# Mutating a minibinder against a DUF1775 domain-containing protein

The target is a DUF1775 domain-containing protein from an Actinomycetota bacterium.

Target sequence: MKTLQRALVIAGTTTALVAGGIAASLPASAHSIIDLTGETAYAGKTSTMTMEIQHGCMPSQPTNKVVTFFKASFGDIVPLKVKGWTSTTGVRPNGRKYVIWQTTTAPQPFPNPLYLPLRITWPTKAGEYGMPTRQFCVGGGSWFWQTQWHPATADVPSPPIEPLPSVMVLKP

Starting binder: MTDPEIIKKELKPGKIELKVGSIPDEKLRKKLFKILIEAAQELAVELEVIGYNVSFKVDDEKSEIELTWEEEDDDDD

Computed backbone of the complex, before any changes:
């Protein structure tokens, strides 16, 4: 897998062909991105992060609802105010936590990033923590950003189409 | 909230298909399809928050929605 990625980097023409193909399908590169806003996620500590939804599902399908899931080991999760959106928090039967954001006004225009800030108390055990994120859009578009990163295989490309947003939680 | 053990035992996979492509009046078909999309999105969230993994698919050309749910992977926490 690393050899294939290195071959793509070494073969600039191949990377340009992939980049050309990716450029021709730009809307498919939409991602859910975690920004720690200059802070470090330390185990057991509280800090702010932002879940960024980079754009809508399609030009005619702006974002109107987002759901993010958290492992049960997370402490308090407090969505911060977002103008024109409401938030709801809860706990699933298995102890995992969630935040639902939903617009109260107009949906987020397709080209504009949606920034969803949270105050989070990180798990007490250091490690990598994925936060699967469902994005719903007007008109029925949907993304579920949940696919764990993996090296490419003969049958499965990398990076994933719907990569899982994650954070490395460090020992303080 | 309900007992987590009871909810675990009652989680069963399922599927719903919503199809309005046979409605000949295009204006009515599109209006109903929009309503059904919104309802299906709400249902998907409700299923996800109680512990299901949900697949949500919309086919605009056929005016069809498919919502599938199954038990959540047990390697989470």

All structures and binding outcomes here are computed predictions, not measurements.

## The second helix and the acidic tail

Problem 1. The first reference is the starting binder. Its Val49 (helix 2) touches target Tyr98, Phe56 (strand 2) meets target Phe136 and Gly140, and Asp77 (tail) hydrogen-bonds to the backbone of target Ala72. Would V49E, F56V and D77N be predicted to mature affinity?

Solution. No, predicted affinity erodes sharply, and no reliable pose emerges. Placing a charge against an aromatic ring and shrinking a hydrophobic contact may both contribute.

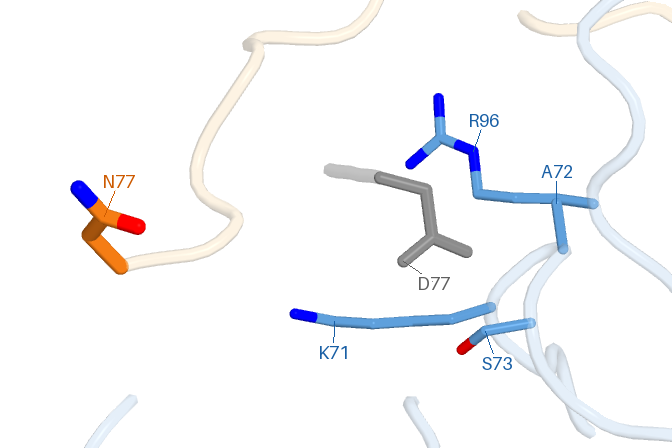
D77N overlaid on the reference pose near target Ala72 and Arg96, with the old side chain gray, the new one orange and target residues blue. Only one of the repeated predictions is pictured each time, with dashes for its possible hydrogen bonds; the text follows the consensus of the predictions, so the two can differ.

Problem 2. Binder Ile37 (helix 2) lies against target Gly139 and Gly140. Glu48 touches target Phe69 and pairs with Arg134, while the binder's loop residue Glu72 pairs with target Arg92 and Arg96. What is the predicted outcome of I37V, E48Y, F56V and E72I?

Solution. A reduction, with the pose uncertain. Losing acids that face arginines could hurt, as could the smaller hydrophobic side chains.

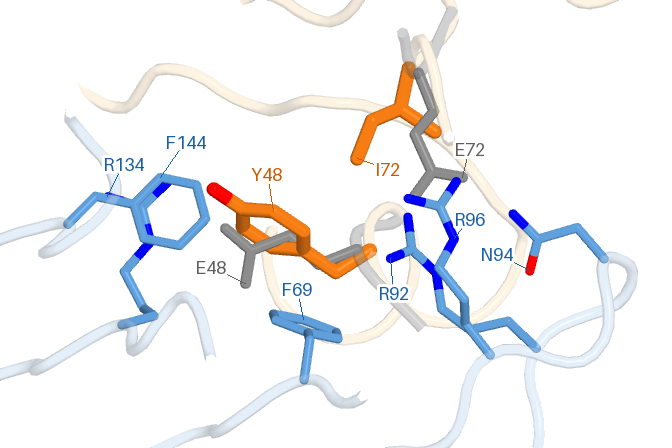
E48Y and E72I overlaid on the reference pose near target Phe69, Arg92, Arg96 and Arg134.

Problem 3. Binder Glu42 forms a salt bridge with target Lys65, and Ile50 grazes target Pro93. Pro4 and Asp73 make no lasting contact. Predict the consequence of P4E, E42M, I50L and D73E for engagement.

Solution. Probably no change, so the reference stays. Met42 only brushes target Lys65, while binder Asp75 now meets target Arg96. The lost salt bridge may be dispensable, or offset.

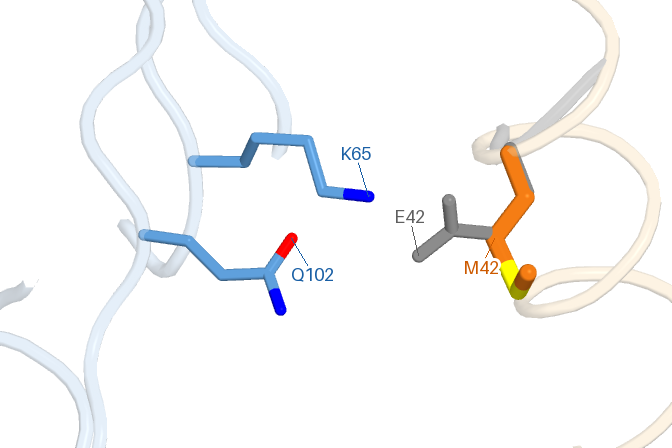
E42M beside target Lys65 and Gln102.

Problem 4. Binder Val45 sits among target Val67, Ile100 and Phe136, and Val58 touches target Gly140. Is the set V45Y, V58I and E72S bad news for predicted binding?

Solution. Yes, very bad news, and no dependable pose results. Tyrosine may overfill valine's niche, and serine cannot preserve Glu72's salt bridges.

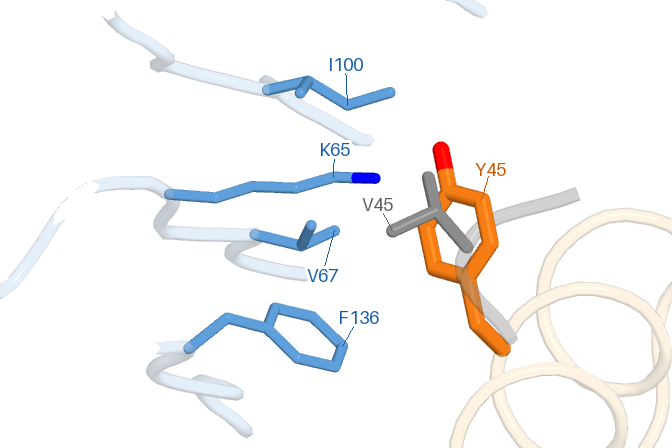
V45Y beside target Val67, Ile100 and Phe136.

Problem 5. P4A, V49E, E72Y and D77N revisit the binder's contacts with target Tyr98, Arg92, Arg96 and Ala72. Is the prediction a gain, a loss or a wash?

Solution. A large predicted loss, with no trustworthy pose. V49E and D77N recur from trial 1, but removing the charge at 72 could matter too.

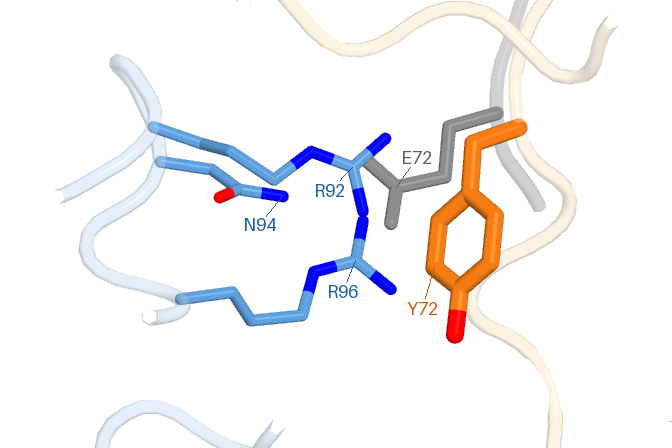
E72Y overlaid on the reference pose near target Arg92, Asn94 and Arg96.

## Around target Phe136 and the glycine turn

Problem 6. Binder Gln41 rests against target Phe136 and hydrogen-bonds to the backbone of Cys137. Binder Ser55 has no regular partner, and Glu72 holds its arginines. Is the Q41W, S55A, E72D version predicted to bind better than the reference?

Solution. No, far more poorly, and it cannot be placed reliably. Tryptophan may be too bulky to reproduce glutamine's hydrogen bond, and aspartate may be too short for the arginines.

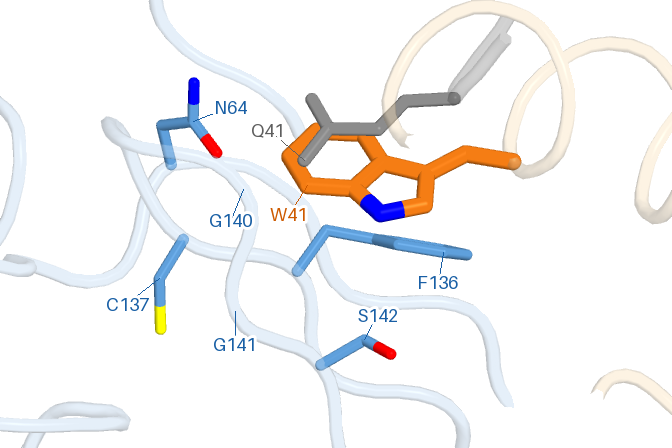
Q41W beside target Asn64, Phe136 and Cys137.

Problem 7. Q41N, E42R, E48Q and I50V alter the binder's contacts with target Cys137, Lys65, Arg134 and Pro93, respectively. Would they be expected to mature affinity?

Solution. No, predicted affinity falls steeply and the pose is unresolved. Arginine facing target Lys65 could be repelled, and asparagine may not reach the Cys137 backbone.

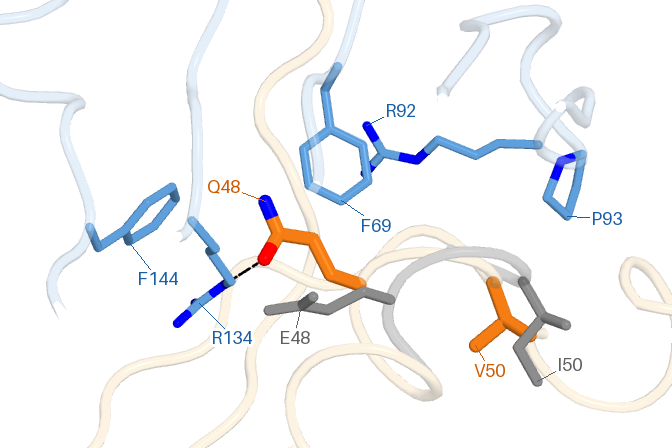
E48Q and I50V near target Phe69, Pro93 and Arg134.

Problem 8. I37L, I50F and D77F replace binder residues touching the target's Gly139–Gly140 turn, Pro93 and Ala72. What is the predicted outcome?

Solution. A reduction. Leu37 keeps target Gly140 but loses Gly139, Phe50 still only grazes Pro93, and Phe77 gives up the hydrogen bond to Ala72. The added rings seem to find little to cover.

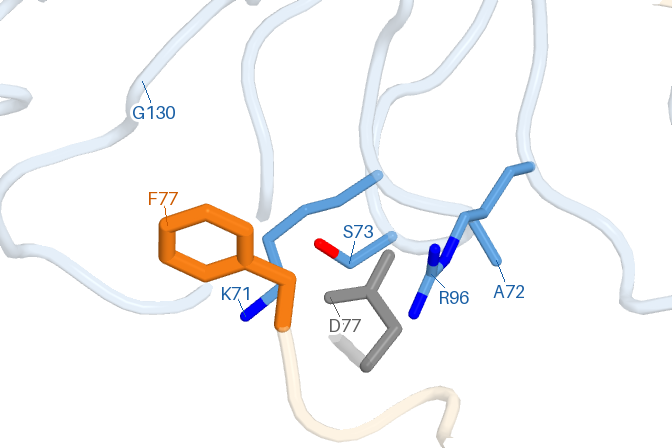
D77F near target Lys71, Ala72 and Gly130.

Problem 9. Binder Glu42 pairs with target Lys65, Glu48 meets target Phe69 and Arg134, and Phe56 covers target Phe136 and Gly140. Predict the consequence of E42D, E48M and F56Y.

Solution. Probably stronger engagement, and this becomes the reference. Asp42 keeps the salt bridge. Met48 loses the ionic pairing but lies against target Phe69, Arg134 and now Phe144, keeping its backbone hydrogen bond to Arg92. Tyr56 adds contact with target Ser142 and a hydrogen bond to the Gly140 backbone. Flexible, nonpolar methionine plausibly suits the aromatic patch, though no mutation is isolated.

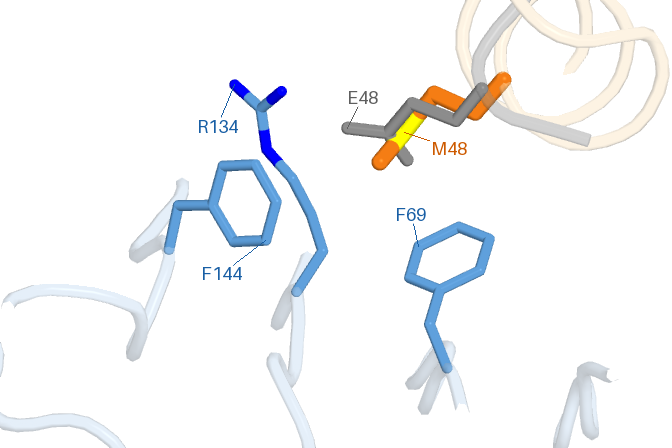
E48M beside target Phe69, Arg134 and Phe144.

Problem 10. Binder Ile37 and Val58 touch the target's glycine turn, and Asp42 pairs with target Lys65. Is the set I37Q, D42E and V58F bad news for predicted binding?

Solution. Yes, it is bad news. Gln37 hydrogen-bonds to the turn's backbone and Phe58 spreads over target Gly139 through Gly141. However, Glu42 only skims target Lys65, and Tyr56 stops packing against target Gly140. The new contacts may come at the expense of better ones.

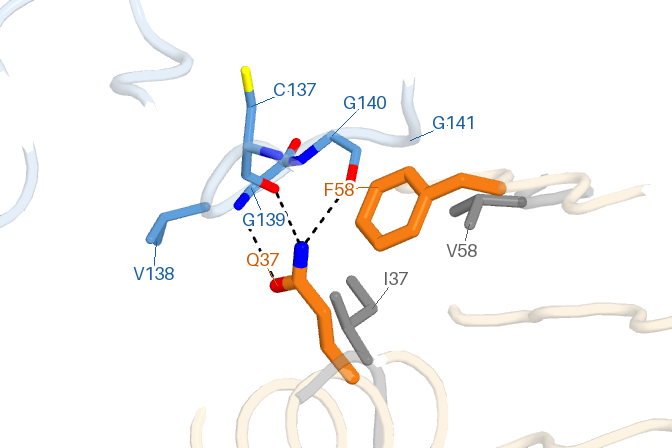
I37Q and V58F along target Cys137 through Gly141.

Problem 11. Binder Ile35 has no lasting contact, while Ile50, Asp60 (a loop residue) and Asp77 lightly touch target Pro93, Gly139 and Lys71, respectively. Are I35E, I50L, D60N and D77N a predicted gain, loss or wash?

Solution. A predicted gain, and all are carried into the new reference. Asn60 hydrogen-bonds to the backbone of target Gly139, plausibly because an amide can donate where a carboxylate cannot. Leu50 still grazes target Pro93, and Glu35 and Asn77 make no stable contact. D77N is therefore tolerable here, which points suspicion toward V49E in trials 1 and 5.

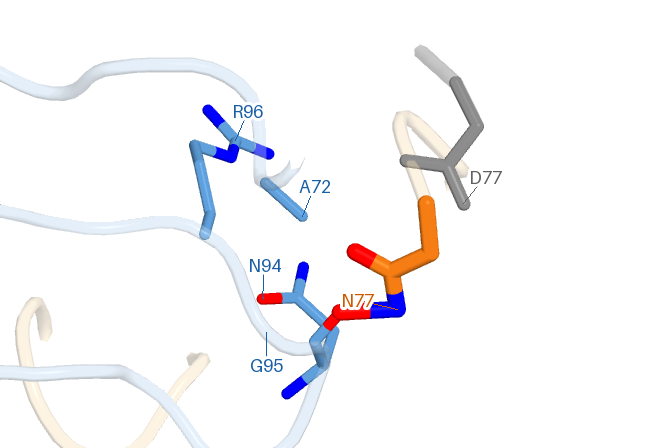
D77N near target Ala72 and Arg96, with the old binder overlaid on the new pose.

## The aromatic patch and its charged rim

Problem 12. Binder Met48 meets target Phe69, Arg134 and Phe144, and Leu50 grazes target Pro93. Tyr56 covers target Phe136, Gly140 and Ser142, and Glu72 retains its salt bridges. Is the M48W, L50A, Y56T, E72N version expected to bind better?

Solution. No, it is predicted to be far poorer, and the pose shifts. Trp48 reaches target Val67 but loses the backbone bond to Arg92. Thr56 and Asn72 scarcely reach the target, and Ile37 leaves target Gly140. Extra bulk at 48 apparently cannot repay these losses.

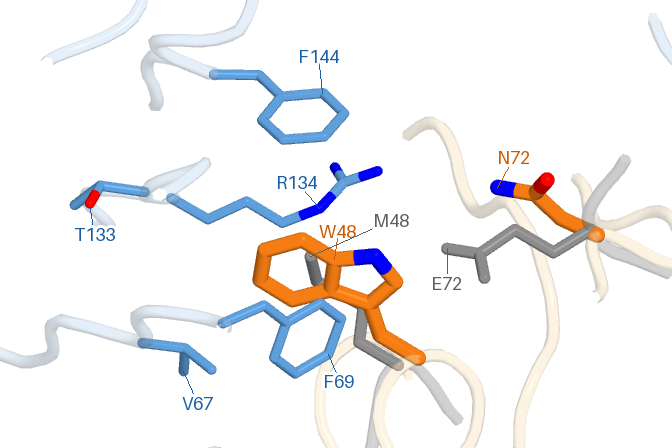
M48W and E72N with target Val67, Phe69, Arg134 and Phe144, the old binder overlaid on the new pose.

Problem 13. Binder Ile37 touches the glycine turn, Ala44 touches target Phe136, Val49 touches target Tyr98, and Asp76 pairs with target Arg96. Would I37D, A44V, V49K and D76E be predicted to mature affinity?

Solution. No, predicted affinity erodes greatly. Asp37 hydrogen-bonds to target Gly140, Val44 adds target Arg134, and Lys49 keeps target Tyr98. But Glu76 loses the salt bridge, Val45 leaves target Val67, and Tyr56 leaves target Gly140. The larger Val44 may wedge the surfaces apart, and Lys49 brings positive charge to a basic region.

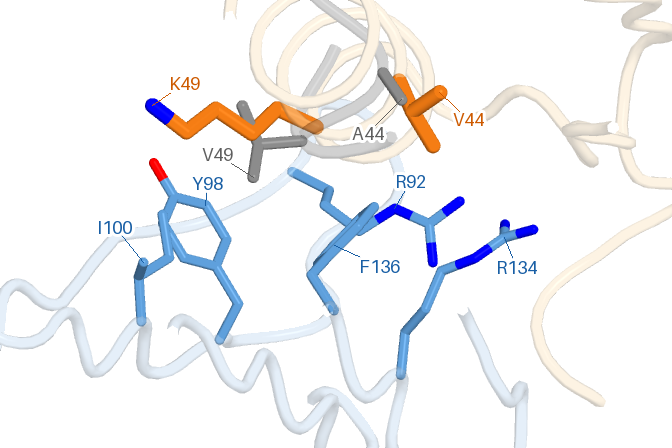
V49K and A44V near target Arg92, Tyr98, Arg134 and Phe136.

Problem 14. M48V, V58E and E72Q replace binder residues on the target's aromatic patch, Gly140 and the Arg92–Arg96 pair, respectively. What is the predicted outcome?

Solution. A large reduction, with no credible pose. Valine probably lacks methionine's reach, Glu58 puts charge at a nonpolar contact, and Gln72 cannot form salt bridges.

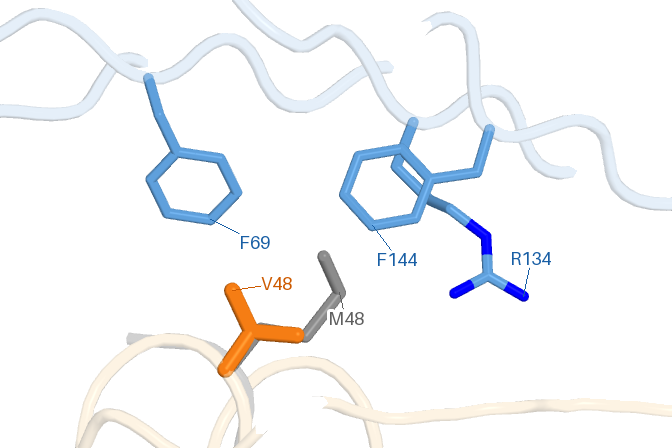
M48V overlaid on the reference pose near target Phe69, Arg134 and Phe144.

Problem 15. Binder Asp42 and Glu72 form salt bridges, Val45 sits among target Val67, Ile100 and Phe136, and Met48 covers the aromatic patch. Predict the consequence of D42W, V45F, M48W and E72Y.

Solution. Probably much weaker engagement, and the pose is undetermined. Large rings on successive helical turns may crowd the interface, while both acids disappear.

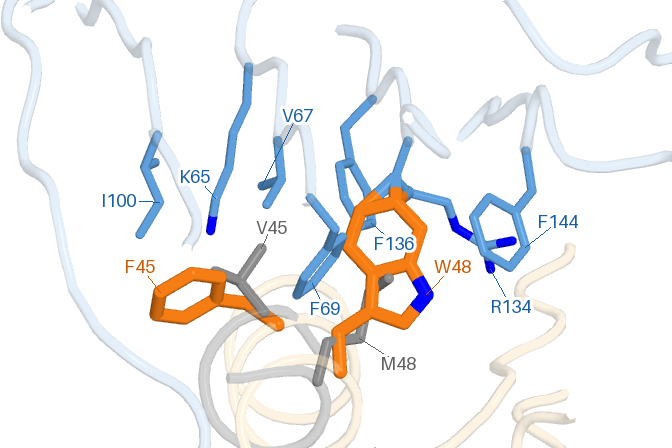
M48W and V45F near target Val67, Phe69, Ile100 and Phe136.

Problem 16. Binder Tyr56 covers target Phe136 and Ser142 and hydrogen-bonds to Gly140. Binder Glu70 and Asn77 have no lasting partners. Is the set Y56M, E70K and N77D bad news for predicted binding?

Solution. Yes, it is bad news. Met56 only brushes target Arg134 and Phe136, Lys70 stays clear, and Asp77 makes faint contacts. Losing the ring's broad surface is the likeliest cause.

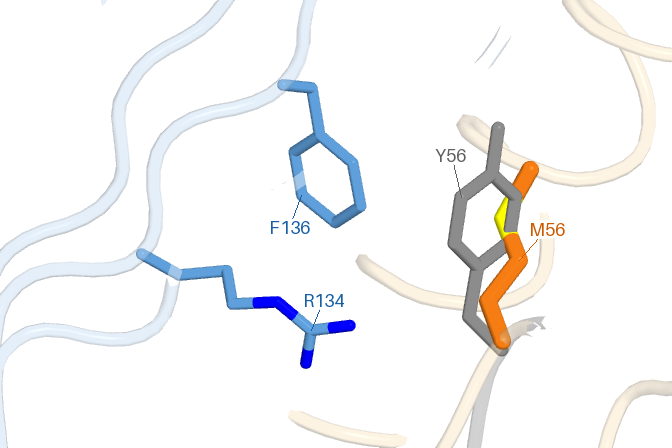
Y56M near target Arg134 and Phe136, with the old binder overlaid on the new pose.

Problem 17. Binder Val45 touches target Val67, Ile100 and Phe136, while Glu38, Ala40 and Leu67 make no regular contact. Are E38K, A40S, V45T and L67I a predicted gain, loss or wash?

Solution. A predicted gain, and all are kept. Thr45 gives up target Val67 and Phe136 but keeps Ile100 and hydrogen-bonds to Lys65. Gln41 gains a hydrogen bond to target Asn64, while Tyr56 loses target Gly140. Threonine may succeed by combining valine's size with a hydroxyl, though the other mutations, still off the interface, could contribute.

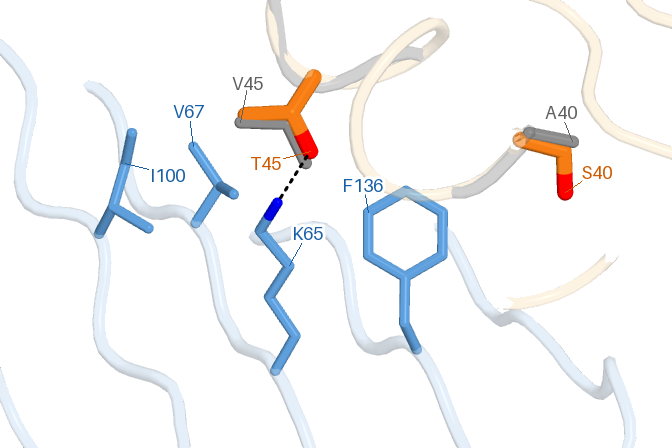
V45T and A40S with target Lys65, Val67, Ile100 and Phe136.

## What the predictions favor

The trial 17 design is the best overall, with a confidently modelled interface and predicted binding far better than the start.

Final binder: MTDPEIIKKELKPGKIELKVGSIPDEKLRKKLFKELIKASQDLATELMVLGYNVSYKVDNEKSEIEITWEEEDDDDN

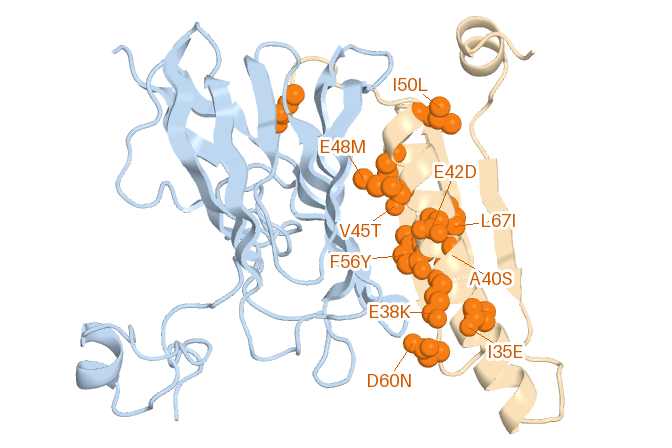
The final complex, with the target pale blue, the binder pale orange and side chains that differ from the start as orange spheres.

Because mutations always come in groups, preferences at single positions are inferences. On helix 2, the predictions favor Gln41 bonding to target Asn64 and Cys137, a small Ala44 against target Phe136, and compact Thr45 between target Lys65 and Ile100. Flexible Met48 suits target Phe69 and Phe144, and nonpolar Val49 suits target Tyr98.

Binder Tyr56 supplies a ring over target Phe136, although its hydrogen bond to Gly140 appears dispensable. The target's glycine turn favors aliphatic Ile37 and Val58, with a hydrogen-bond donor at 60. Binder Asp42 complements target Lys65, though position 42 can also take methionine. Glu72 pairs with target Arg92 and Arg96, and every variant replacing it fares worse.

The predictions argue against large rings at binder positions 41, 45 and 48, charges at 49, losing the ring at 56, and shortening or neutralizing Glu72.